Engineer: The target is a DUF952 domain-containing protein from Cyanophyceae, or possibly one domain of it: MQIVFHIVARKETENRKSRAYYEPSSLLTEGFIHCSYLHQVCRVANLFYQGQTDLLLMEIDKTKIGCQVIDEDLYDSGETFPHVYGKIPWYAVIAVHEFPTNEDGTFNLPSSVVAK

The starting binder is a nanobody, numbered sequentially along its chain: EVQLVESGGGLVQAGGSLRLSCAASGSISRIIVMGWYRQAPGKQRVVVASITRRGIAIYSNSVKGRFTISRDNAKNTVYLQMNSLKPEDTAVYYCWLRDKNRKYYWGQGTQVTVSS

A model of the two together, with the target as the first chain:
Amino acid sequence: MQIVFHIVARKETENRKSRAYYEPSSLLTEGFIHCSYLHQVCRVANLFYQGQTDLLLMEIDKTKIGCQVIDEDLYDSGETFPHVYGKIPWYAVIAVHEFPTNEDGTFNLPSSVVAK
Amino acid sequence: EVQLVESGGGLVQAGGSLRLSCAASGSISRIIVMGWYRQAPGKQRVVVASITRRGIAIYSNSVKGRFTISRDNAKNTVYLQMNSLKPEDTAVYYCWLRDKNRKYYWGQGTQVTVSS
Repeated sequence: MQIVFHIVARKETENRKSRAYYEPSSLLTEGFIHCSYLHQVCRVANLFYQGQTDLLLMEIDKTKIGCQVIDEDLYDSGETFPHVYGKIPWYAVIAVHEFPTNEDGTFNLPSSVVAK
Repeated sequence: EVQLVESGGGLVQAGGSLRLSCAASGSISRIIVMGWYRQAPGKQRVVVASITRRGIAIYSNSVKGRFTISRDNAKNTVYLQMNSLKPEDTAVYYCWLRDKNRKYYWGQGTQVTVSS
């Protein structure tokens, strides 16, 4: 099983019971859904989500996504990220974790993701 | 400085077609995604379609099957072929792009009016 993670505002998940797919506005505005492998999650959060609250971390079975997933470095960051070129079926989502913001606006991996 | 210039808008009867184009010029960093927003009178601006460097197109549900977005990377130009137009498509249409520095640019817009 190959796992990717997606950082999302809670409000973007509120349609889960009424929709077969996760289809965030960023799919249209970015052209893809940005995901991260486990080791990339906190770096992405600390670079792009600093100080943001009420976030969730979606744990996704990459093999169940269905549409094209490309590991690429579009923004010259120095590493590739998995980009999903379509909507993600909710059945591909294994778990949705709370992703709390530290007092200084930074992030750590939630304990629900770390199996220790 | 990046400039976006739209063209191809106008008045058309319901069921008709229009083709919008938008050329980007100036000091252009690598363009990651290009697309179109529209804004109807008294409404918020909404995304209509986007297309990535790889040619992967994403559409809003309201236009899927009727509109086709395409892109000429050599000319830094994006097109929107609008078929089966409806009065609900009446809006100012703005092209936009996002570059490798994650910065958005948008044009001044072109009016599309669809009469019943």

Where does it sit?

Analyst: The site includes the target's helical residues Leu27 to Glu30 and Phe48, strand residues Ile70 and Glu72, and loop residues such as Gly31, Leu74, Tyr75, Asp76 and Tyr85. All three of the nanobody's binding loops, the CDRs, reach it. Every structure and binding outcome here is predicted, and none is measured. Each candidate is compared with the parent sequence, meaning the best design so far.

Engineer: What does R102P do in CDR3?

Analyst: It is predicted to diminish binding. The binder's Arg102 lies against the target's Phe48 and Tyr75, and with proline there is no reliable placement of the binder. Proline cannot reach as far and constrains the backbone, either of which could matter.

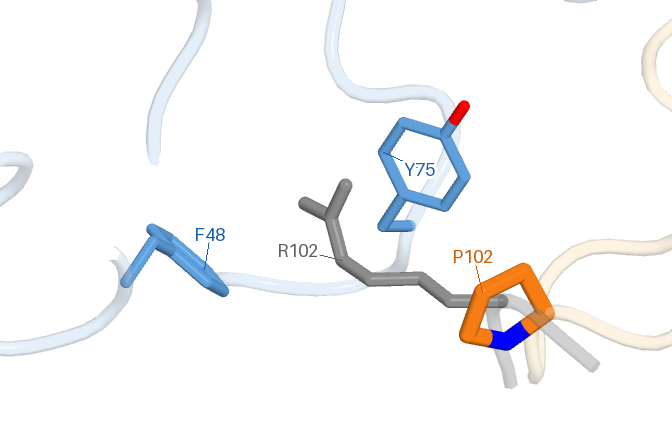
R102P beside the target's Phe48 and Tyr75, with the old side chain in gray, the new one in orange and target residues in blue. Here and below, any dashes link polar atoms that lie close in one sampled model; the text goes by what most predictions agree on, which may be fewer bonds.

Engineer: And R102Y, at the same position?

Analyst: Computed binding goes down sharply, and the pose is again uncertain. Tyrosine can stack with other rings, but the target's Phe48 and Tyr75 may be better served by arginine, whose flexible chain ends in a flat, positive group suited to aromatic faces.

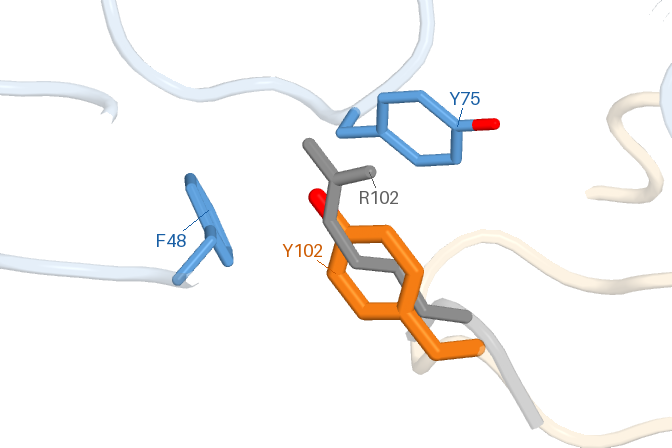
R102Y with the target's Phe48 and Tyr75.

Engineer: What about R30Y and V33Y together in CDR1?

Analyst: The pair is predicted to diminish binding greatly. In the parent sequence, Arg30 hydrogen-bonds to the backbone of the target's Leu74 and forms a salt bridge with its Asp76, while Val33 rests against the target's Glu30. The candidate has no dependable pose. Lost charge and added bulk are both possible causes.

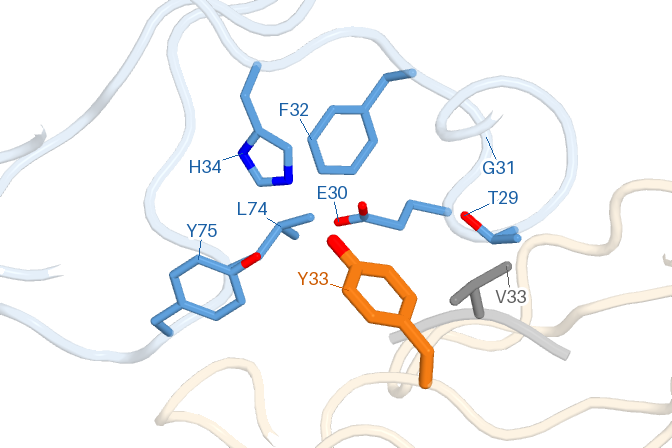
V33Y amid target residues including Glu30, Leu74 and Tyr75.

Engineer: How does R30Y fare alone?

Analyst: Computed binding goes down, though less steeply, and the placement remains unclear. Tyrosine cannot replace the salt bridge to the target's Asp76, which probably accounts for some of the loss. The larger drop in the pair suggests that V33Y adds a cost, at least alongside R30Y.

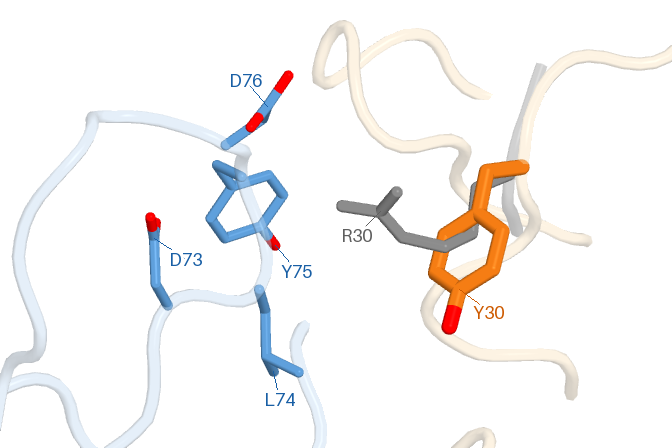
R30Y near the target's Leu74, Tyr75 and Asp76.

Engineer: What happens with S50G and R102K?

Analyst: Computed binding goes far down, with no convincing arrangement of the complex. Glycine removes the hydroxyl from Ser50 in CDR2, a residue that hydrogen-bonds to the backbone of the target's Leu28. Lysine keeps Arg102's charge but lacks its flat end for meeting the target's Phe48 and Tyr75. Their separate effects are unknown.

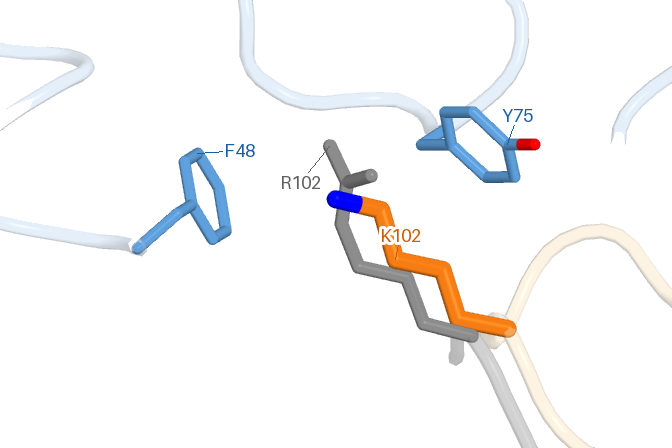
R102K with the target's Phe48 and Tyr75.

Engineer: What does I32L do in CDR1?

Analyst: This change is predicted to diminish binding. The binder's Ile32 nestles against the target's Leu74 and Tyr75, whereas the leucine candidate cannot be placed with confidence. The two side chains are the same size, so shape may be the issue: isoleucine branches at the beta carbon, next to the backbone, and leucine one carbon farther out.

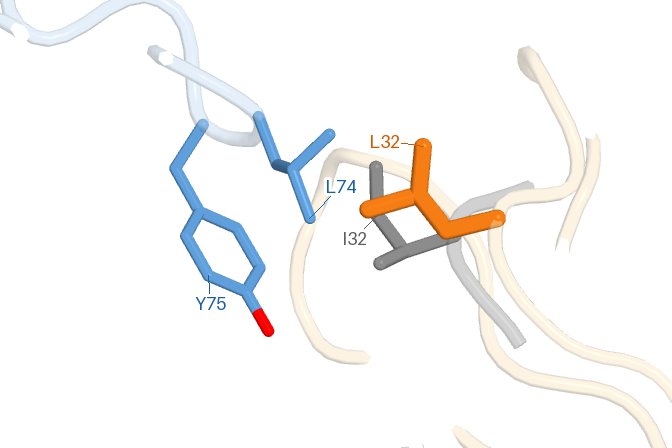
I32L beside the target's Leu74 and Tyr75.

Engineer: And S50Q with Y104D?

Analyst: Together they are predicted to diminish binding severely, leaving the pose unresolved. Both replace residues that hydrogen-bond to the target's backbone, Ser50 at Leu28 and CDR3's Tyr104 at Thr29. Glutamine may be too long, and aspartate is short and normally cannot donate a hydrogen bond from its side chain. Either could be responsible.

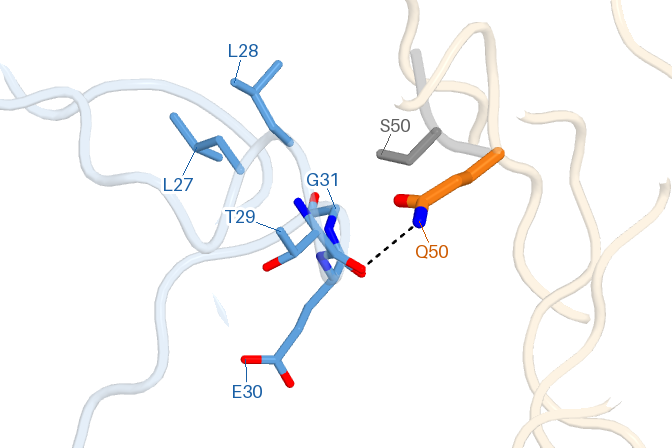
S50Q along the target's Leu27 to Gly31.

Engineer: How does T52F fare in CDR2?

Analyst: Computed binding goes down a long way. The binder's Thr52 fits against the target's Gly31 and Tyr85, and with phenylalanine no trustworthy pose emerges. Contact with a glycine implies a close approach to the target's backbone, so there is probably too little room for a ring.

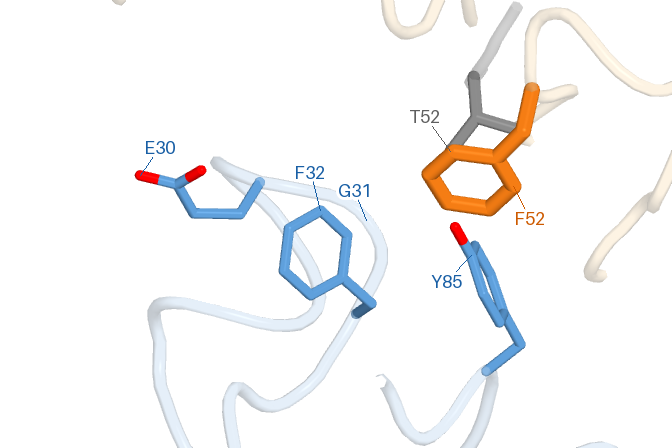
T52F near the target's Gly31, Phe32 and Tyr85.

Engineer: What about I32V with R54K?

Analyst: Computed binding stays about level, so the parent sequence remains the starting design. Val32 keeps isoleucine's beta branch and its contacts with the target's Leu74 and Tyr75. In CDR2, Arg54 leans on the target's Ile70 and forms a salt bridge with its Glu72, while lysine only grazes Glu72. That bridge may be dispensable, unless valine offsets its loss.

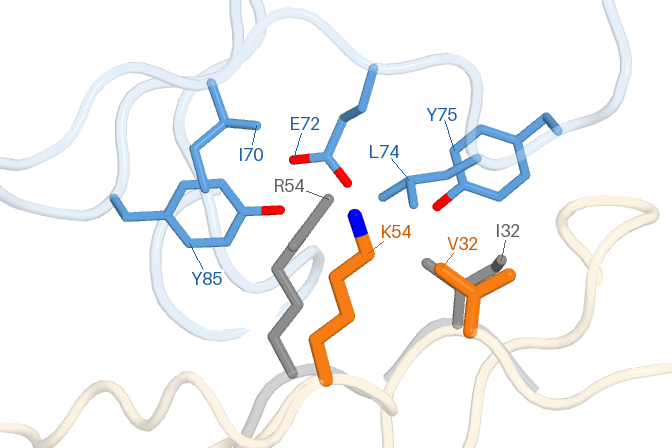
I32V and R54K with the target's Ile70, Glu72, Leu74, Tyr75 and Tyr85.

Engineer: What does R54H do?

Analyst: It is predicted to boost binding greatly, and this candidate becomes the parent sequence. His54 keeps the contact with the target's Ile70, trades the salt bridge with Glu72 for a hydrogen bond, and lies against both Glu72 and Tyr85. A compact ring that offers both packing and hydrogen bonding seems to suit this partly polar spot better than a long, charged chain.

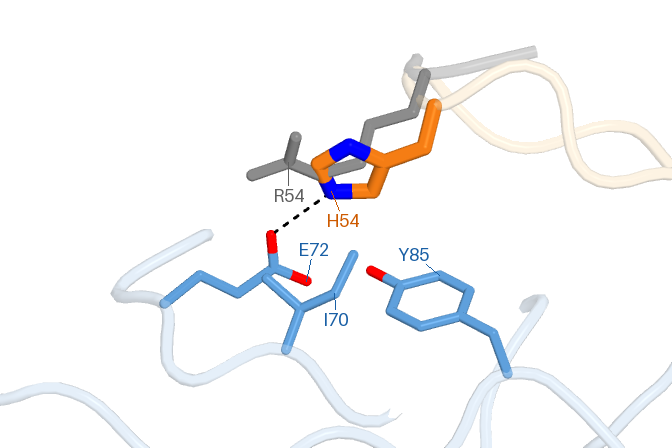
R54H among the target's Ile70, Glu72 and Tyr85.

Engineer: And R30N?

Analyst: Computed binding goes down. Arg30's links to the target's Leu74 backbone and Asp76 disappear, and asparagine finds no lasting partner. As with tyrosine, the missing positive charge is a likely cause, here compounded by shorter reach.

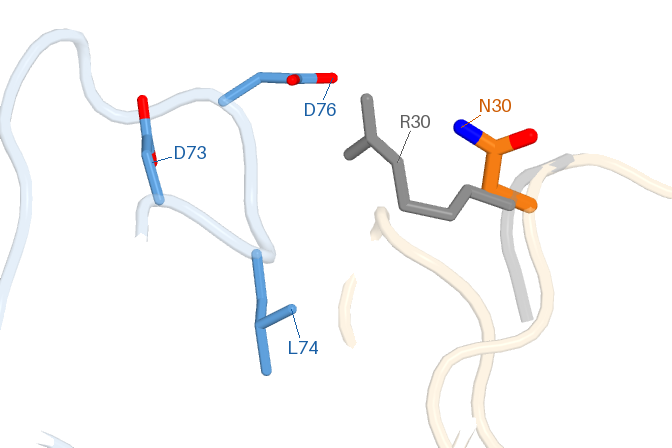
R30N near the target's Asp73, Leu74 and Asp76.

Engineer: What happens with S50T?

Analyst: Computed binding is essentially unchanged, and the parent sequence keeps serine. Thr50 preserves the hydrogen bond to the target's Leu28 backbone but loses serine's packing against that residue. Elsewhere, the binder's Arg53 gains contact with the target's Leu74, and Tyr104 loses its hydrogen bond to the target's Thr29. These shifts may roughly cancel.

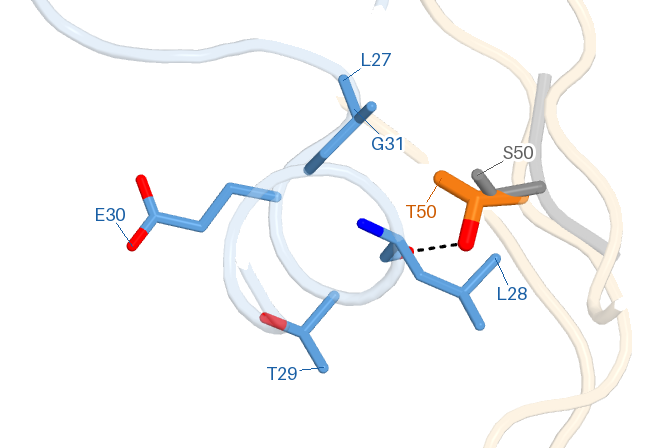
S50T along the target's Leu27 to Gly31.

Engineer: How about I56L in CDR2?

Analyst: The change is predicted to diminish binding. Leucine touches the target's Tyr85 just as isoleucine does, but the nearby His54 no longer packs against the target's Glu72. The altered branching may disturb that neighbour, although the contacts give only a partial explanation.

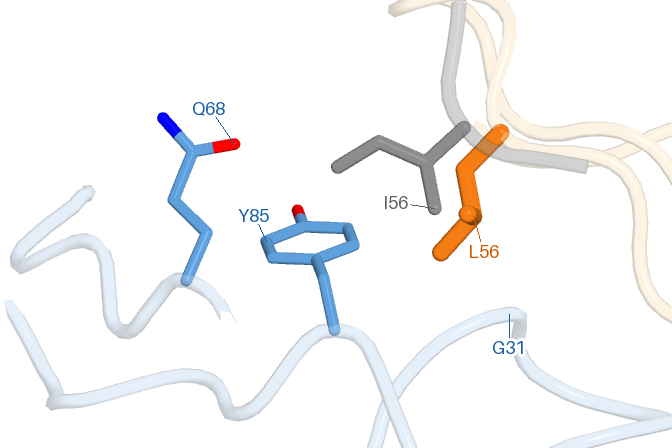
I56L with the target's Gly31, Gln68 and Tyr85.

Engineer: And I58L, also in CDR2?

Analyst: Computed binding goes up, and I58L joins R54H in the parent sequence. Ile58 touches the target's Leu27, Leu28 and Gly31, while Leu58 retains Leu27 and Gly31. A hydrophobic side chain suits this patch, but the contacts do not explain why leucine does better.

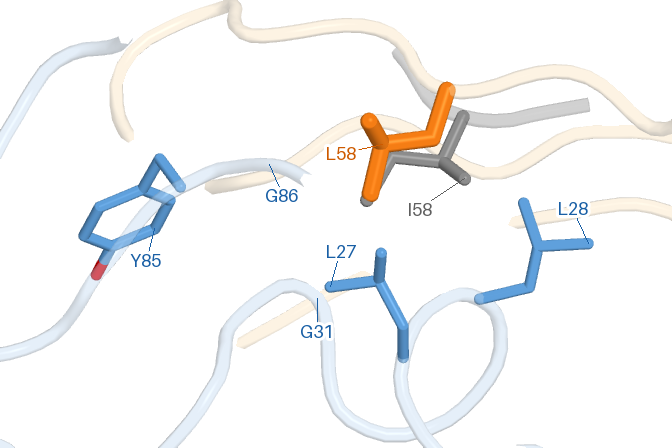
I58L near the target's Leu27, Leu28, Gly31 and Tyr85.

Engineer: What do R30N and I56V do together?

Analyst: They are predicted to diminish binding substantially. Asn30 again fails to replace arginine's bonds to the target's Leu74 and Asp76. Ile56 in this parent sequence touches the target's Gln68 and Tyr85, and the shorter valine reaches only Tyr85. The drop exceeds that for R30N alone, hinting at a cost from valine, though the parent sequences differ.

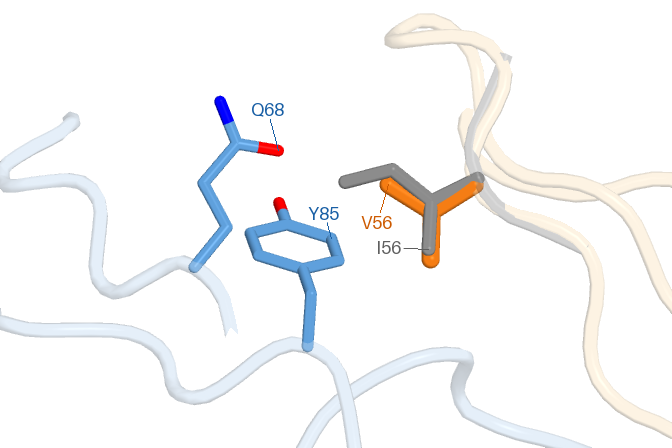
I56V with the target's Gln68 and Tyr85.

Engineer: What about R30H with T52L?

Analyst: Computed binding goes down steeply, and the binder has no settled position. Histidine is shorter than Arg30 and mostly neutral, so it is unlikely to keep the salt bridge to the target's Asp76. Leucine may crowd the space Thr52 occupies by the target's Gly31 and Tyr85, as suspected for phenylalanine. The loss cannot be assigned to either alone.

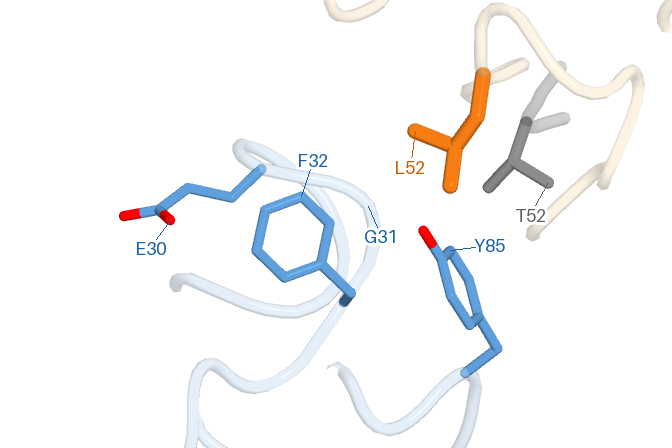
T52L near the target's Gly31, Phe32 and Tyr85.

Engineer: And I56L with R102D?

Analyst: This combination is predicted to diminish binding markedly, with no credible pose. In the parent sequence, Ile56 meets the target's Gln68 and Tyr85, and Arg102 meets its Tyr75. I56L already lowers computed binding by itself, and a short, negative aspartate is probably a poor partner for an aromatic face.

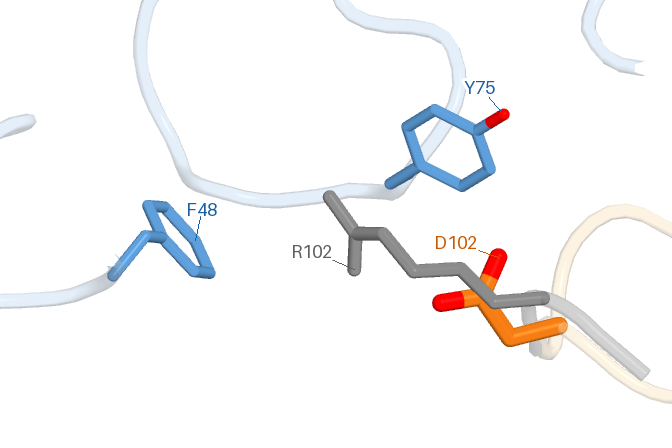
R102D, overlaid on the parent sequence's pose, with the target's Phe48 and Tyr75.

Engineer: How do H54D and Y104R fare?

Analyst: Computed binding goes down heavily, and the complex is too uncertain to show new contacts. His54 touches the target's Ile70 and Tyr85 and hydrogen-bonds to its Glu72, which would probably repel an aspartate. Arginine at binder position 104 may fail to reproduce tyrosine's bond to the target's Thr29 backbone. Both could contribute.

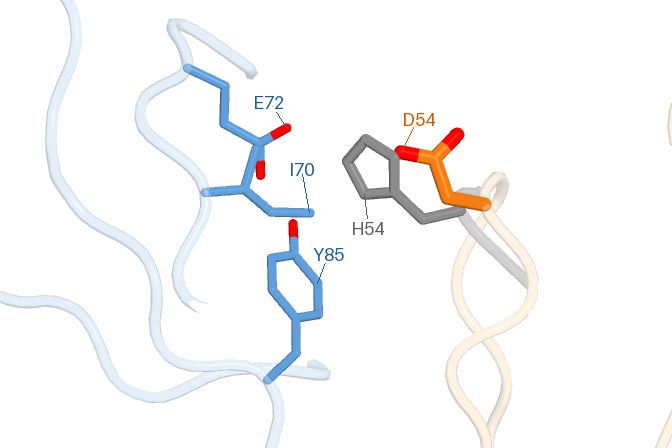
H54D, overlaid on the parent sequence's pose, with the target's Ile70, Glu72 and Tyr85.

Engineer: What happens with I32V and T52V?

Analyst: The pair is predicted to boost binding, and both changes enter the parent sequence. Val32 keeps the contacts with the target's Leu74 and Tyr75. Val52 retains threonine's contacts with the target's Gly31 and Tyr85 and adds Leu74. Valine has nearly threonine's shape, with a methyl replacing the hydroxyl, so it may add hydrophobic contact without crowding. Neither change is seen alone, so the credit is shared.

Elsewhere, His54 gains a hydrogen bond to the target's Tyr85 but leaves Ile70, and Leu58 picks up the target's Leu28. The binder's Lys100 loses a salt bridge to the target's Asp76, while its Lys64 no longer sits near the like charge of the target's Lys87.

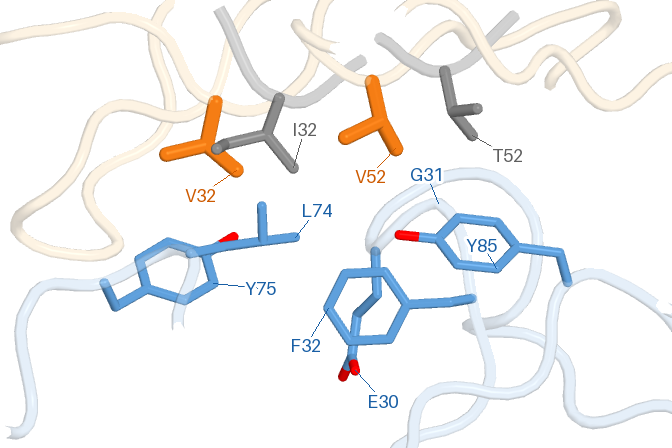
T52V and I32V among target residues including Gly31, Leu74, Tyr75 and Tyr85.

Engineer: Which design is best overall?

Analyst: The one carrying I32V, T52V, R54H and I58L. Its computed binding is far above that of the starting design, and its interface is predicted with confidence. Its sequence is: EVQLVESGGGLVQAGGSLRLSCAASGSISRIVVMGWYRQAPGKQRVVVASIVRHGIALYSNSVKGRFTISRDNAKNTVYLQMNSLKPEDTAVYYCWLRDKNRKYYWGQGTQVTVSS

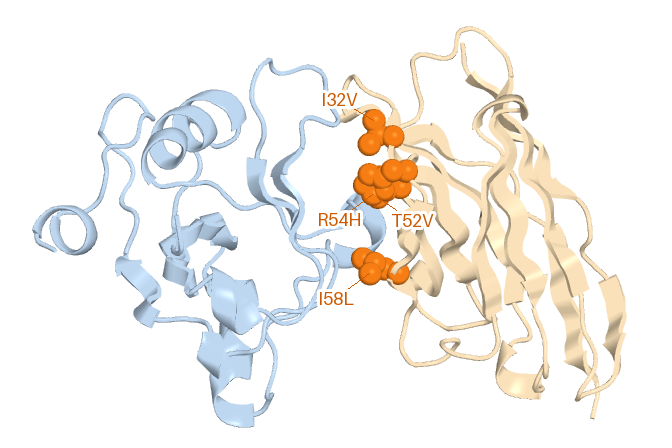
The whole final complex, with the target in pale blue, the binder in pale orange and the side chains that differ from the start as orange spheres.

Engineer: What does this target want from a binder?

Analyst: The predictions favor arginine at binder position 30, reaching the target's Leu74 backbone and Asp76, and at 102, against its Phe48 and Tyr75. At 54 they favor histidine, hydrogen-bonding to the target's Glu72 and Tyr85, the clearest gain from a single change.

They also favor closely fitted hydrophobic side chains: valine or isoleucine at binder position 32 against the target's Leu74 and Tyr75, valine at 52 (alongside Val32) by its Gly31, isoleucine at 56 on its Tyr85, and leucine at 58 by its Leu27 and Leu28. Serine or threonine at 50 keeps the hydrogen bond to the target's Leu28 backbone. The binder's Val33, Val47, Trp96 and Tyr104 complete the contact with the target's Leu28 to Glu30, though none is changed in isolation.

The predictions argue against replacing Arg30 or Arg102, adding bulk at 52, and putting leucine at 32 or 56. With evidence only from paired changes, they also disfavor tyrosine at 33, glycine or glutamine at 50, aspartate at 54 and charged residues at 104.